Our target is a DUF7344 domain-containing protein from Halogeometricum.

Target sequence: MDGNSEQFRLLSQRRRLVVLSVLRERDEPTTLDELATEVGVRELDVPREELTDEQRNRILFSFHHVHIPKLIDADLVEYASSDEESVRLTDEMESVERILDIVFDD

Starting minibinder sequence: SPRERRLRRVRRFLRRQARAILGPPSGERDAAIERILRLIAEADTPEQQLLELSDRLFDEFMRQLDAIRRRQQQ

Structure prediction before any mutation:
Amino acid sequence: MDGNSEQFRLLSQRRRLVVLSVLRERDEPTTLDELATEVGVRELDVPREELTDEQRNRILFSFHHVHIPKLIDADLVEYASSDEESVRLTDEMESVERILDIVFDD
Amino acid sequence: SPRERRLRRVRRFLRRQARAILGPPSGERDAAIERILRLIAEADTPEQQLLELSDRLFDEFMRQLDAIRRRQQQ
Repeated sequence: MDGNSEQFRLLSQRRRLVVLSVLRERDEPTTLDELATEVGVRELDVPREELTDEQRNRILFSFHHVHIPKLIDADLVEYASSDEESVRLTDEMESVERILDIVFDD
Repeated sequence: SPRERRLRRVRRFLRRQARAILGPPSGERDAAIERILRLIAEADTPEQQLLELSDRLFDEFMRQLDAIRRRQQQ
């Protein structure tokens, strides 16, 4: 009902799918700064050293503004530290694994 | 509230960006931060419109900080 429909709407946004994919591959708590870097590398298809601070901070702004709150509200991601600067996947991630496999040809 | 927590985190991020570029707090930088937060808070819109605004809001904020920096160097 609302849980599955909400997950599909949440996963219709590519940046959130990339976030979940990065966290799944890292399989460890990840800072938002590092997450923004990894997402930027994948989205822009550039070497890590070519990603500018502006490009990274633009992505990080969208994390604070939209994406991380949405993922936490859906219980797919949680903060991994008391300062709210790191995140990790929750066990509820199992419910969306098939969608990630389809989207990223896994 | 979830909305208030979101705005607090965005304010913290914008303050960090402003401090990195401009240094100590000032009336001008605080006004720029609050202008962006007001636009976010007043955007009572579907998520899709909010996503489309994200880059524009970031660009606007960076433009305001750059203008302040240029005046400080005068």

Every structure and outcome here is a computer prediction, unconfirmed by experiment.

## Design 1: position 47

The binder bearing Glu47 to Gln is predicted to stick to the target worse than the starting design. On the binder's third helix, Glu47 forms a salt bridge with target Arg16 and rests against target Lys70. Glutamine keeps the size but drops the charge, which may be the trouble, though the new complex is too uncertain to inspect.

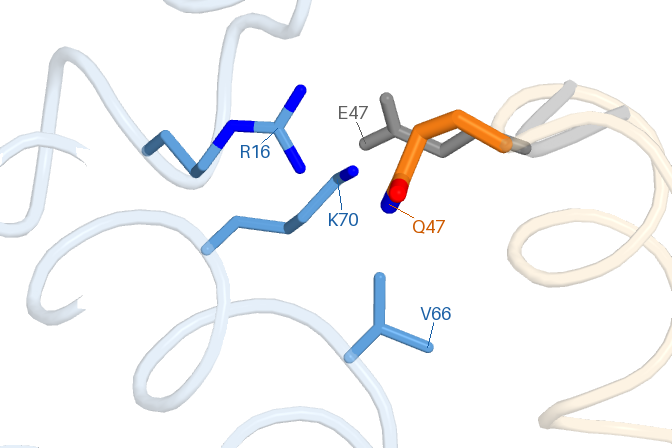
Binder Glu47 (gray) to Gln (orange), with target Arg16, Val66 and Lys70 in blue. Here and below, any dashes link polar atoms that lie close in one sampled model; a bond that most other predictions lack is treated as absent in the text.

## Design 2: position 16

Arg16 to Met, on the binder's first helix, is predicted to be binding-neutral. The arginine pairs with target Glu85, while methionine finds no lasting partner. That salt bridge seems to be worth little, and we stay with the starting design.

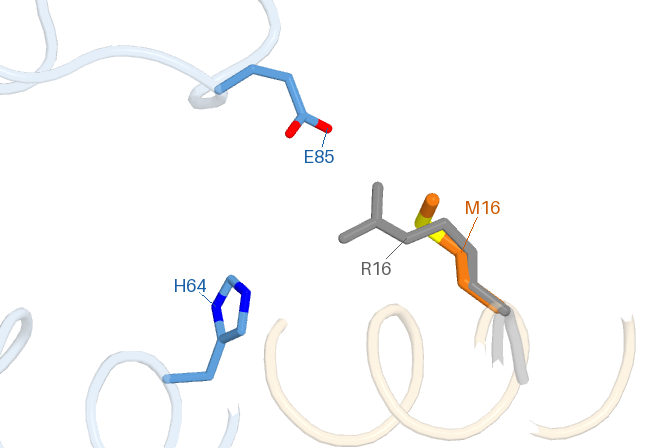
Binder Arg16 to Met, with target His64 and Glu85.

## Design 3: positions 13 and 40

Per the model, Phe13 to Ser with Ile40 to His probably impairs recognition of the target severely. Binder Phe13 lies against target Asn57, Leu60, Phe61 and His64, and Ile40 reaches from the binder's second helix to target Phe61 and His65. The variant has no reliable placement. Making this greasy surface polar is a plausible cause, but we can't separate the two swaps.

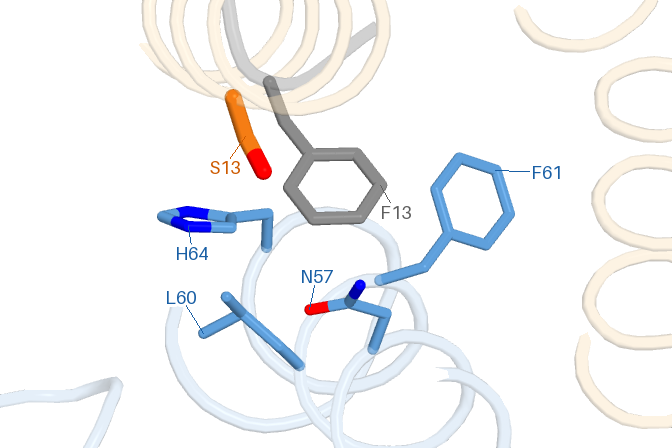
Binder Phe13 to Ser, with target Asn57, Leu60, Phe61 and His64.

## Design 4: position 10

What Val10 to Arg produces is much weaker predicted binding. The small valine on the binder's first helix sits against target His64. A long, charged arginine may simply not fit there, though we have no trustworthy structure to check that against.

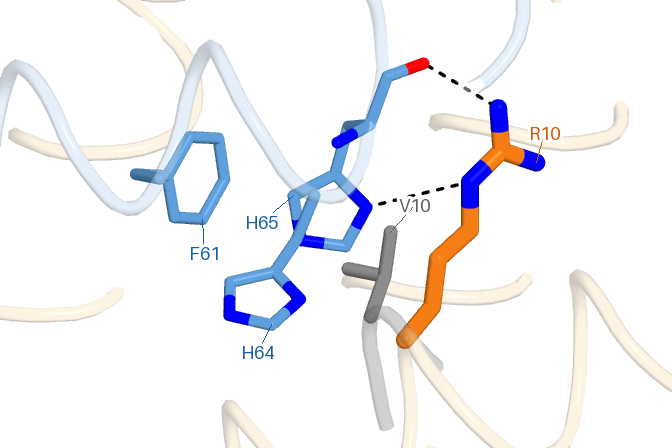
Binder Val10 to Arg, with target Phe61, His64 and His65.

## Design 5: position 17

The binder bearing Gln17 to Val is predicted to stick far better than the starting design. Glutamine, on the first helix, leans on target Asn57. Valine only grazes it, and binder Arg16 loses its salt bridge to target Glu85, so the contacts don't explain the gain. Perhaps a shorter side chain is easier to accommodate. We carry Val17 forward in the best design so far.

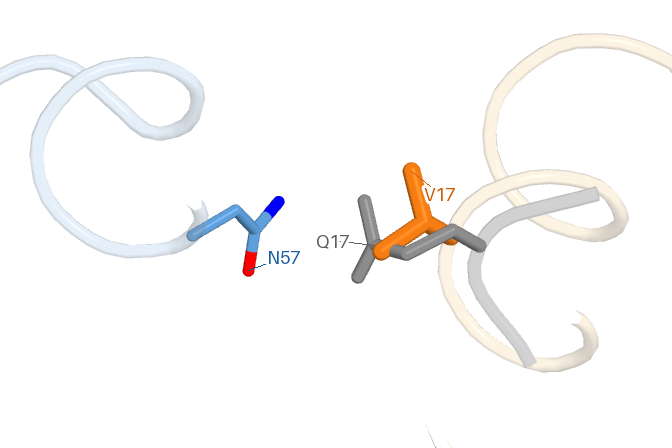
Binder Gln17 to Val, with target Asn57.

## Design 6: positions 17 and 51

Val17 to Asn with Leu51 to Ala is computed to be binding-neutral. Asparagine, also shorter than glutamine, skims target Asn57 as valine does. On the third helix, binder Leu51 touches target Gln13 and Val66, while alanine hardly reaches Gln13. Binder Leu53 picks up target His65. Leu51 looks dispensable, unless the swaps offset each other, and we keep neither swap.

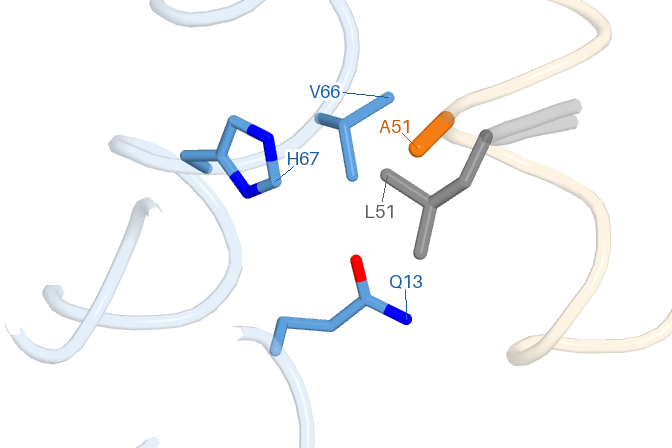
Binder Leu51 to Ala, with target Gln13, Val66 and His67.

## Design 7: position 55

Per the model, Asp55 to Tyr probably leaves recognition intact. The third-helix aspartate makes a salt bridge with target Arg58, and tyrosine lies against that arginine instead, perhaps an even trade. Binder Gln48 and Ser54 gain contact with target Arg9 and His65, respectively, and binder Leu51 shifts from target Gln13 to Ser12. Asp55 stays.

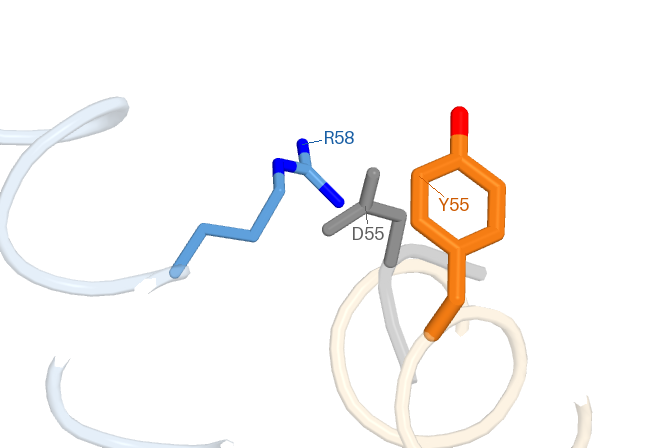
Binder Asp55 to Tyr, with target Arg58.

## Design 8: positions 13 and 58

What Phe13 to Leu and Phe58 to Met produce together is weaker predicted binding. Leucine keeps target Leu60, Phe61 and His64 but lets go of Asn57. Methionine, on the third helix, meets target Asn57, Arg58 and Phe61, just as Phe58 does.

Elsewhere, binder Arg9 gains target His64, but binder Arg6 loses its hydrogen bond to the target's His65 backbone, and binder Asp55 its salt bridge to target Arg58. Either swap could be responsible.

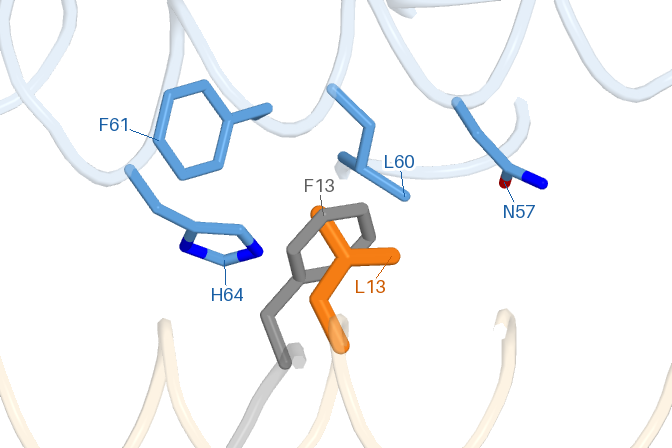
Binder Phe13 to Leu, with target Asn57, Leu60, Phe61 and His64.

## Design 9: positions 6 and 58

The binder bearing Arg6 to Ser and Phe58 to Tyr is expected to stick worse than the best design so far. On the first helix, Arg6 touches target His65 and Pro69 and hydrogen-bonds to the His65 backbone. Serine offers only a bond to the backbone of target His64. Tyrosine keeps the partners of binder Phe58, so the cost could lie in lost packing at 6 or the added hydroxyl at 58.

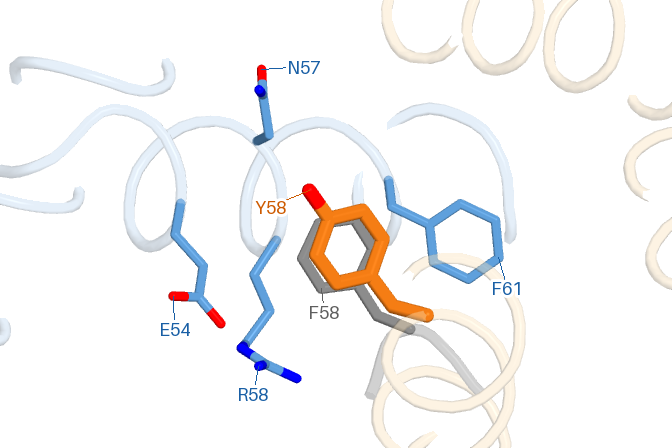
Binder Phe58 to Tyr, with target Glu54, Asn57, Arg58 and Phe61.

## Design 10: position 9

Arg9 to Pro is binding-neutral in the prediction. Binder Arg9 lies against target Tyr79, hydrogen-bonds to it and pairs with target Glu84, whereas proline merely touches Glu84. Proline also tends to disturb helices, so this tolerance is surprising. Binder Arg6 may compensate, trading its bond to the target's His65 backbone for a salt bridge with target Asp73. We keep Arg9.

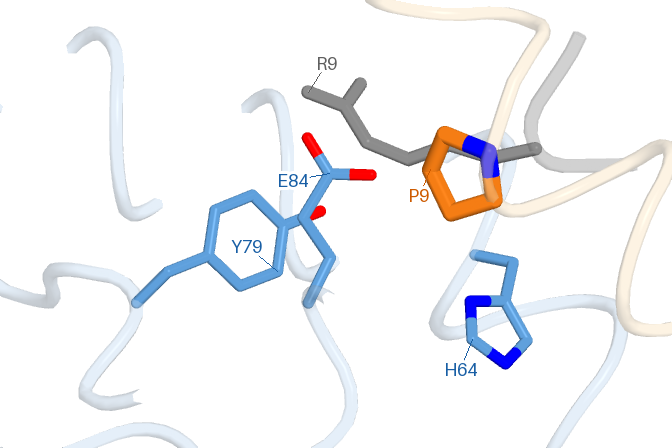
Binder Arg9 to Pro, with target His64, Tyr79 and Glu84.

## Design 11: positions 50 and 58

Per the model, Leu50 to Asn with Phe58 to Gln probably impairs recognition greatly. Binder Leu50 rests on target His65, while asparagine only brushes His65 and Val66. Glutamine keeps target Phe61 but gives up Asn57 and Arg58. Although binder Ser54 now reaches target Phe61, the third helix has presumably lost too much hydrophobic surface.

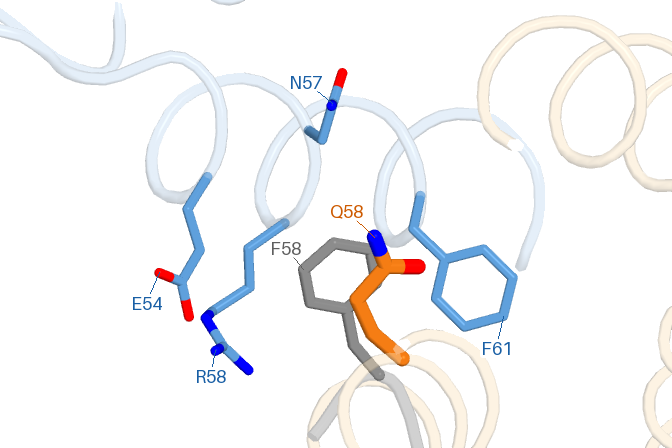
Binder Phe58 to Gln, with target Glu54, Asn57, Arg58 and Phe61.

## Design 12: positions 6 and 13

What Arg6 to Met and Phe13 to Leu produce is tighter predicted binding. Methionine stays against target His65, without arginine's hydrogen bond or its contact with target Pro69. Leucine again covers target Leu60, Phe61 and His64. Binder Arg9, Ile36 and Ser54 gain target His64, Phe61 and His65, respectively, while binder Asp55 loses its salt bridge.

All three helices may be settling more snugly. Leu13 also appears in the weaker design 8, so we credit the pair and carry both forward.

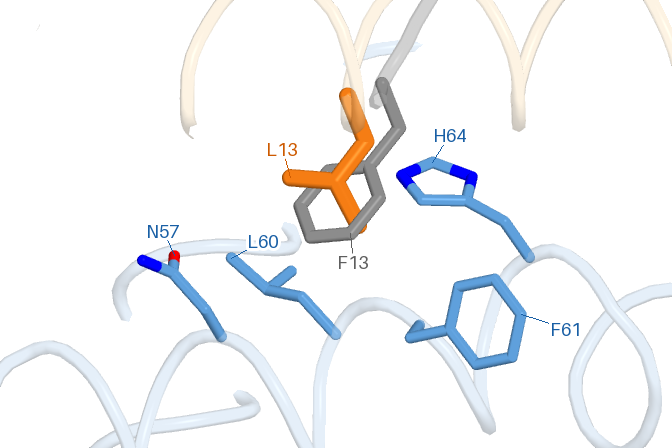
Binder Phe13 to Leu, with target Asn57, Leu60, Phe61 and His64.

## Design 13: positions 13 and 58

The binder bearing Leu13 to Lys and Phe58 to Tyr is predicted to stick far worse than the best design so far. Tyrosine keeps the same neighbors. Lysine hydrogen-bonds to target Asn57 and retains Leu60 and His64, but loses target Phe61, as does binder Ile36.

Binder Arg9 also leaves target His64, binder Arg16 switches from target Asp33 to Glu85, and binder Asp55 regains its salt bridge. A charge in the hydrophobic center is a likely culprit, though tyrosine may share the blame.

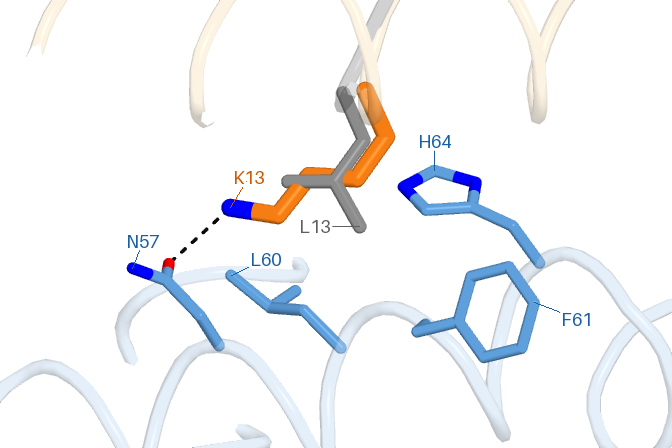
Binder Leu13 to Lys, with target Asn57, Leu60, Phe61 and His64.

## Design 14: position 47

Glu47 to Gln, now made on the best design so far, is predicted to be binding-neutral. The salt bridge to target Arg16 goes, and glutamine rests against target Lys70. The same swap hurts in design 1, so perhaps the improved interface depends less on this charge. Glu47 stays.

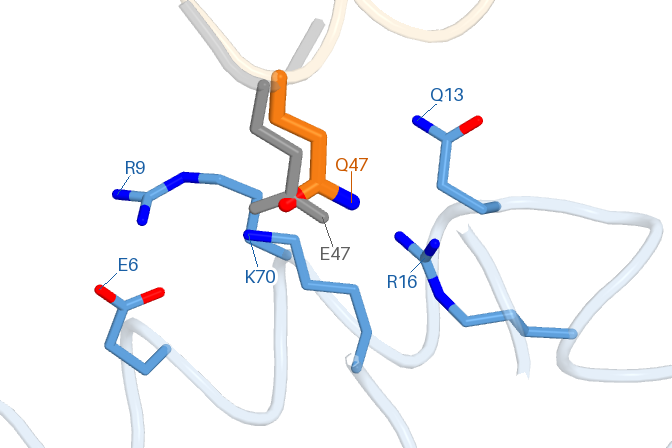
Binder Glu47 to Gln, with target residues including Gln13, Arg16 and Lys70.

## Design 15: position 47

Per the model, Glu47 to Phe probably impairs recognition badly. The ring contacts target Arg16, Val66 and Lys70, but the salt bridge disappears and binder Ser54 comes off target His65. Since neutral glutamine is tolerated on this same design, lost charge seems an incomplete explanation. A bulky, nonpolar ring may suit this charged spot poorly.

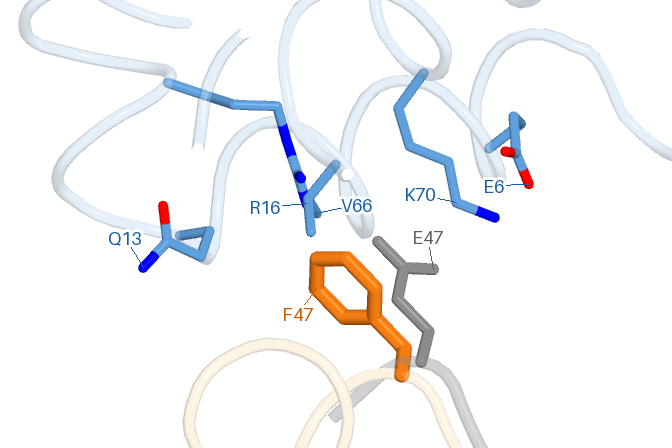
Binder Glu47 to Phe, with target residues including Arg16, Val66 and Lys70.

## Design 16: position 69

What Arg69 to Lys produces is essentially unaltered predicted binding. Near the end of the binder's third helix, neither side chain holds a contact with the target, and both are positively charged. We keep the arginine.

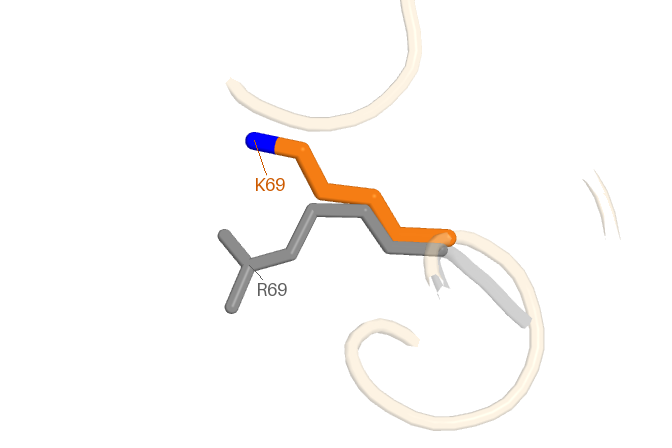
Binder Arg69 to Lys, with no target residue near enough to draw.

## Design 17: positions 14 and 58

The binder bearing Leu14 to Met and Phe58 to Thr is expected to stick far worse than the best design so far. Binder Leu14 and Phe58 both press on target Phe61, from different helices. The variant can't be placed with confidence. Trading a broad ring for small, polar threonine could leave a gap, but the methionine may matter too.

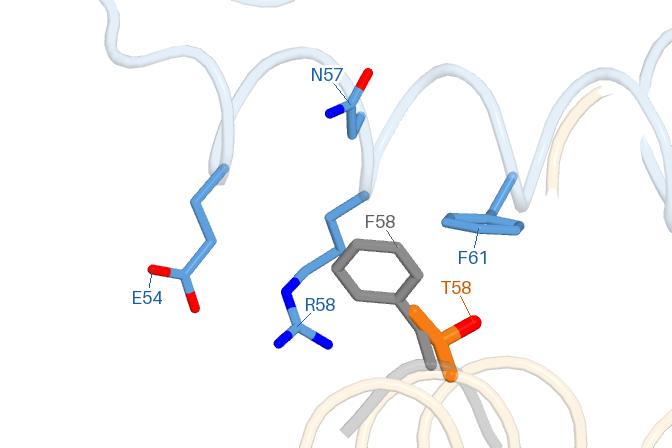
Binder Phe58 to Thr, with target Glu54, Asn57, Arg58 and Phe61.

## Design 18: position 51

Leu51 to Gln is a predicted gain for binding. Leucine sits against target Gln13, Val66 and His67, and glutamine replaces those contacts with a hydrogen bond to His67. An amide may better suit this partly polar patch. Along the same helix, binder Glu47 gains a salt bridge to target Lys70, and binder Ser54 and Asp55 settle against target Phe61 and Arg58, respectively. We carry Gln51 forward.

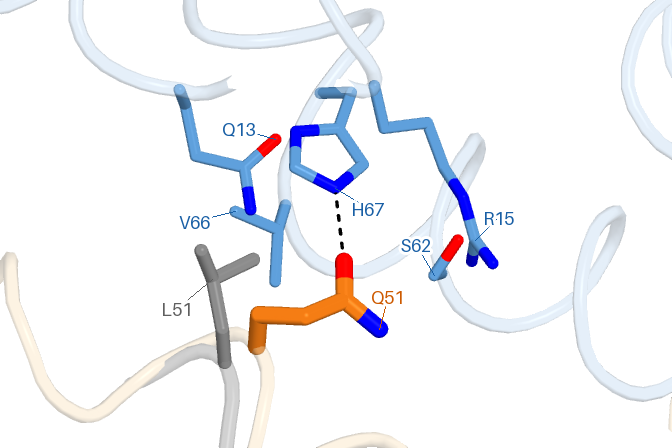
Binder Leu51 to Gln, with target residues including Gln13, Val66 and His67.

## Design 19: positions 16 and 58

Per the model, Arg16 to Tyr with Phe58 to Ile probably impairs recognition sharply. The swaps remove the charge that pairs with target Asp33 and the ring that covers target Asn57, Arg58 and Phe61. No dependable arrangement emerges for the variant. Being hydrophobic may not be enough at 58, though we can't rule out an effect of the tyrosine.

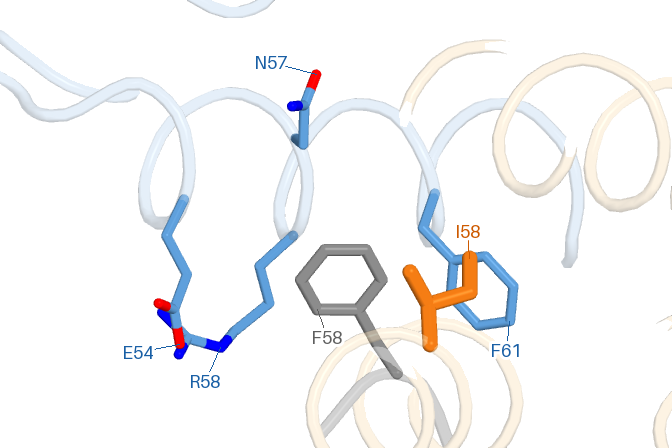
Binder Phe58 to Ile, overlaid on the earlier design's pose, with target Glu54, Asn57, Arg58 and Phe61.

## What the predictions favor

The best design overall combines Arg6 to Met, Phe13 to Leu, Gln17 to Val and Leu51 to Gln. It is predicted to bind far better than the start, with a confidently modelled interface.

Its sequence: SPRERMLRRVRRLLRRVARAILGPPSGERDAAIERILRLIAEADTPEQQLQELSDRLFDEFMRQLDAIRRRQQQ

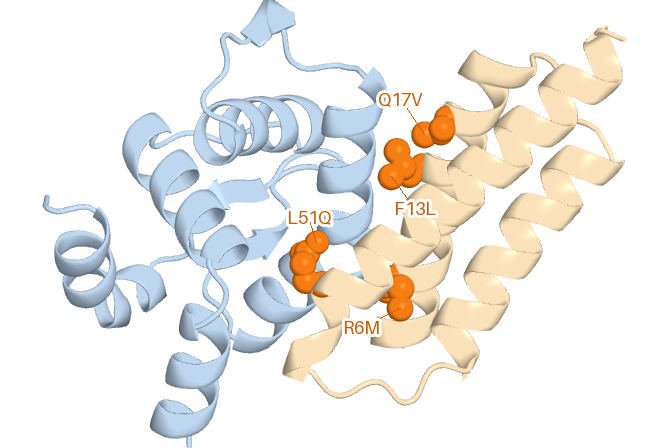
The whole final complex, with the target pale blue, the binder pale orange and the side chains that differ from the start as orange spheres.

So what does this target want? The predictions favor a largely hydrophobic face around its Phe61, His64 and His65, supplied by binder Met6, Val10, Leu13, Leu14, Ile36, Ile40, Leu57 and Phe58. Phenylalanine is the safest choice at 58: every design replacing it fares worse, although each carries a second swap. Methionine at 6 and leucine at 13 are favored as a pair, along with a short side chain such as valine at 17.

Around that center, the predictions favor a glutamine at binder position 51 to hydrogen-bond with target His67, and a glutamate at 47 facing target Arg16 and Lys70. The salt bridges from binder positions 9, 16 and 55 look individually negotiable.

What they advise against is arginine at binder position 10, a bulky ring at 47 and, on the evidence of paired swaps, polar or charged replacements for the hydrophobic residues at 13, 40, 50 and 58.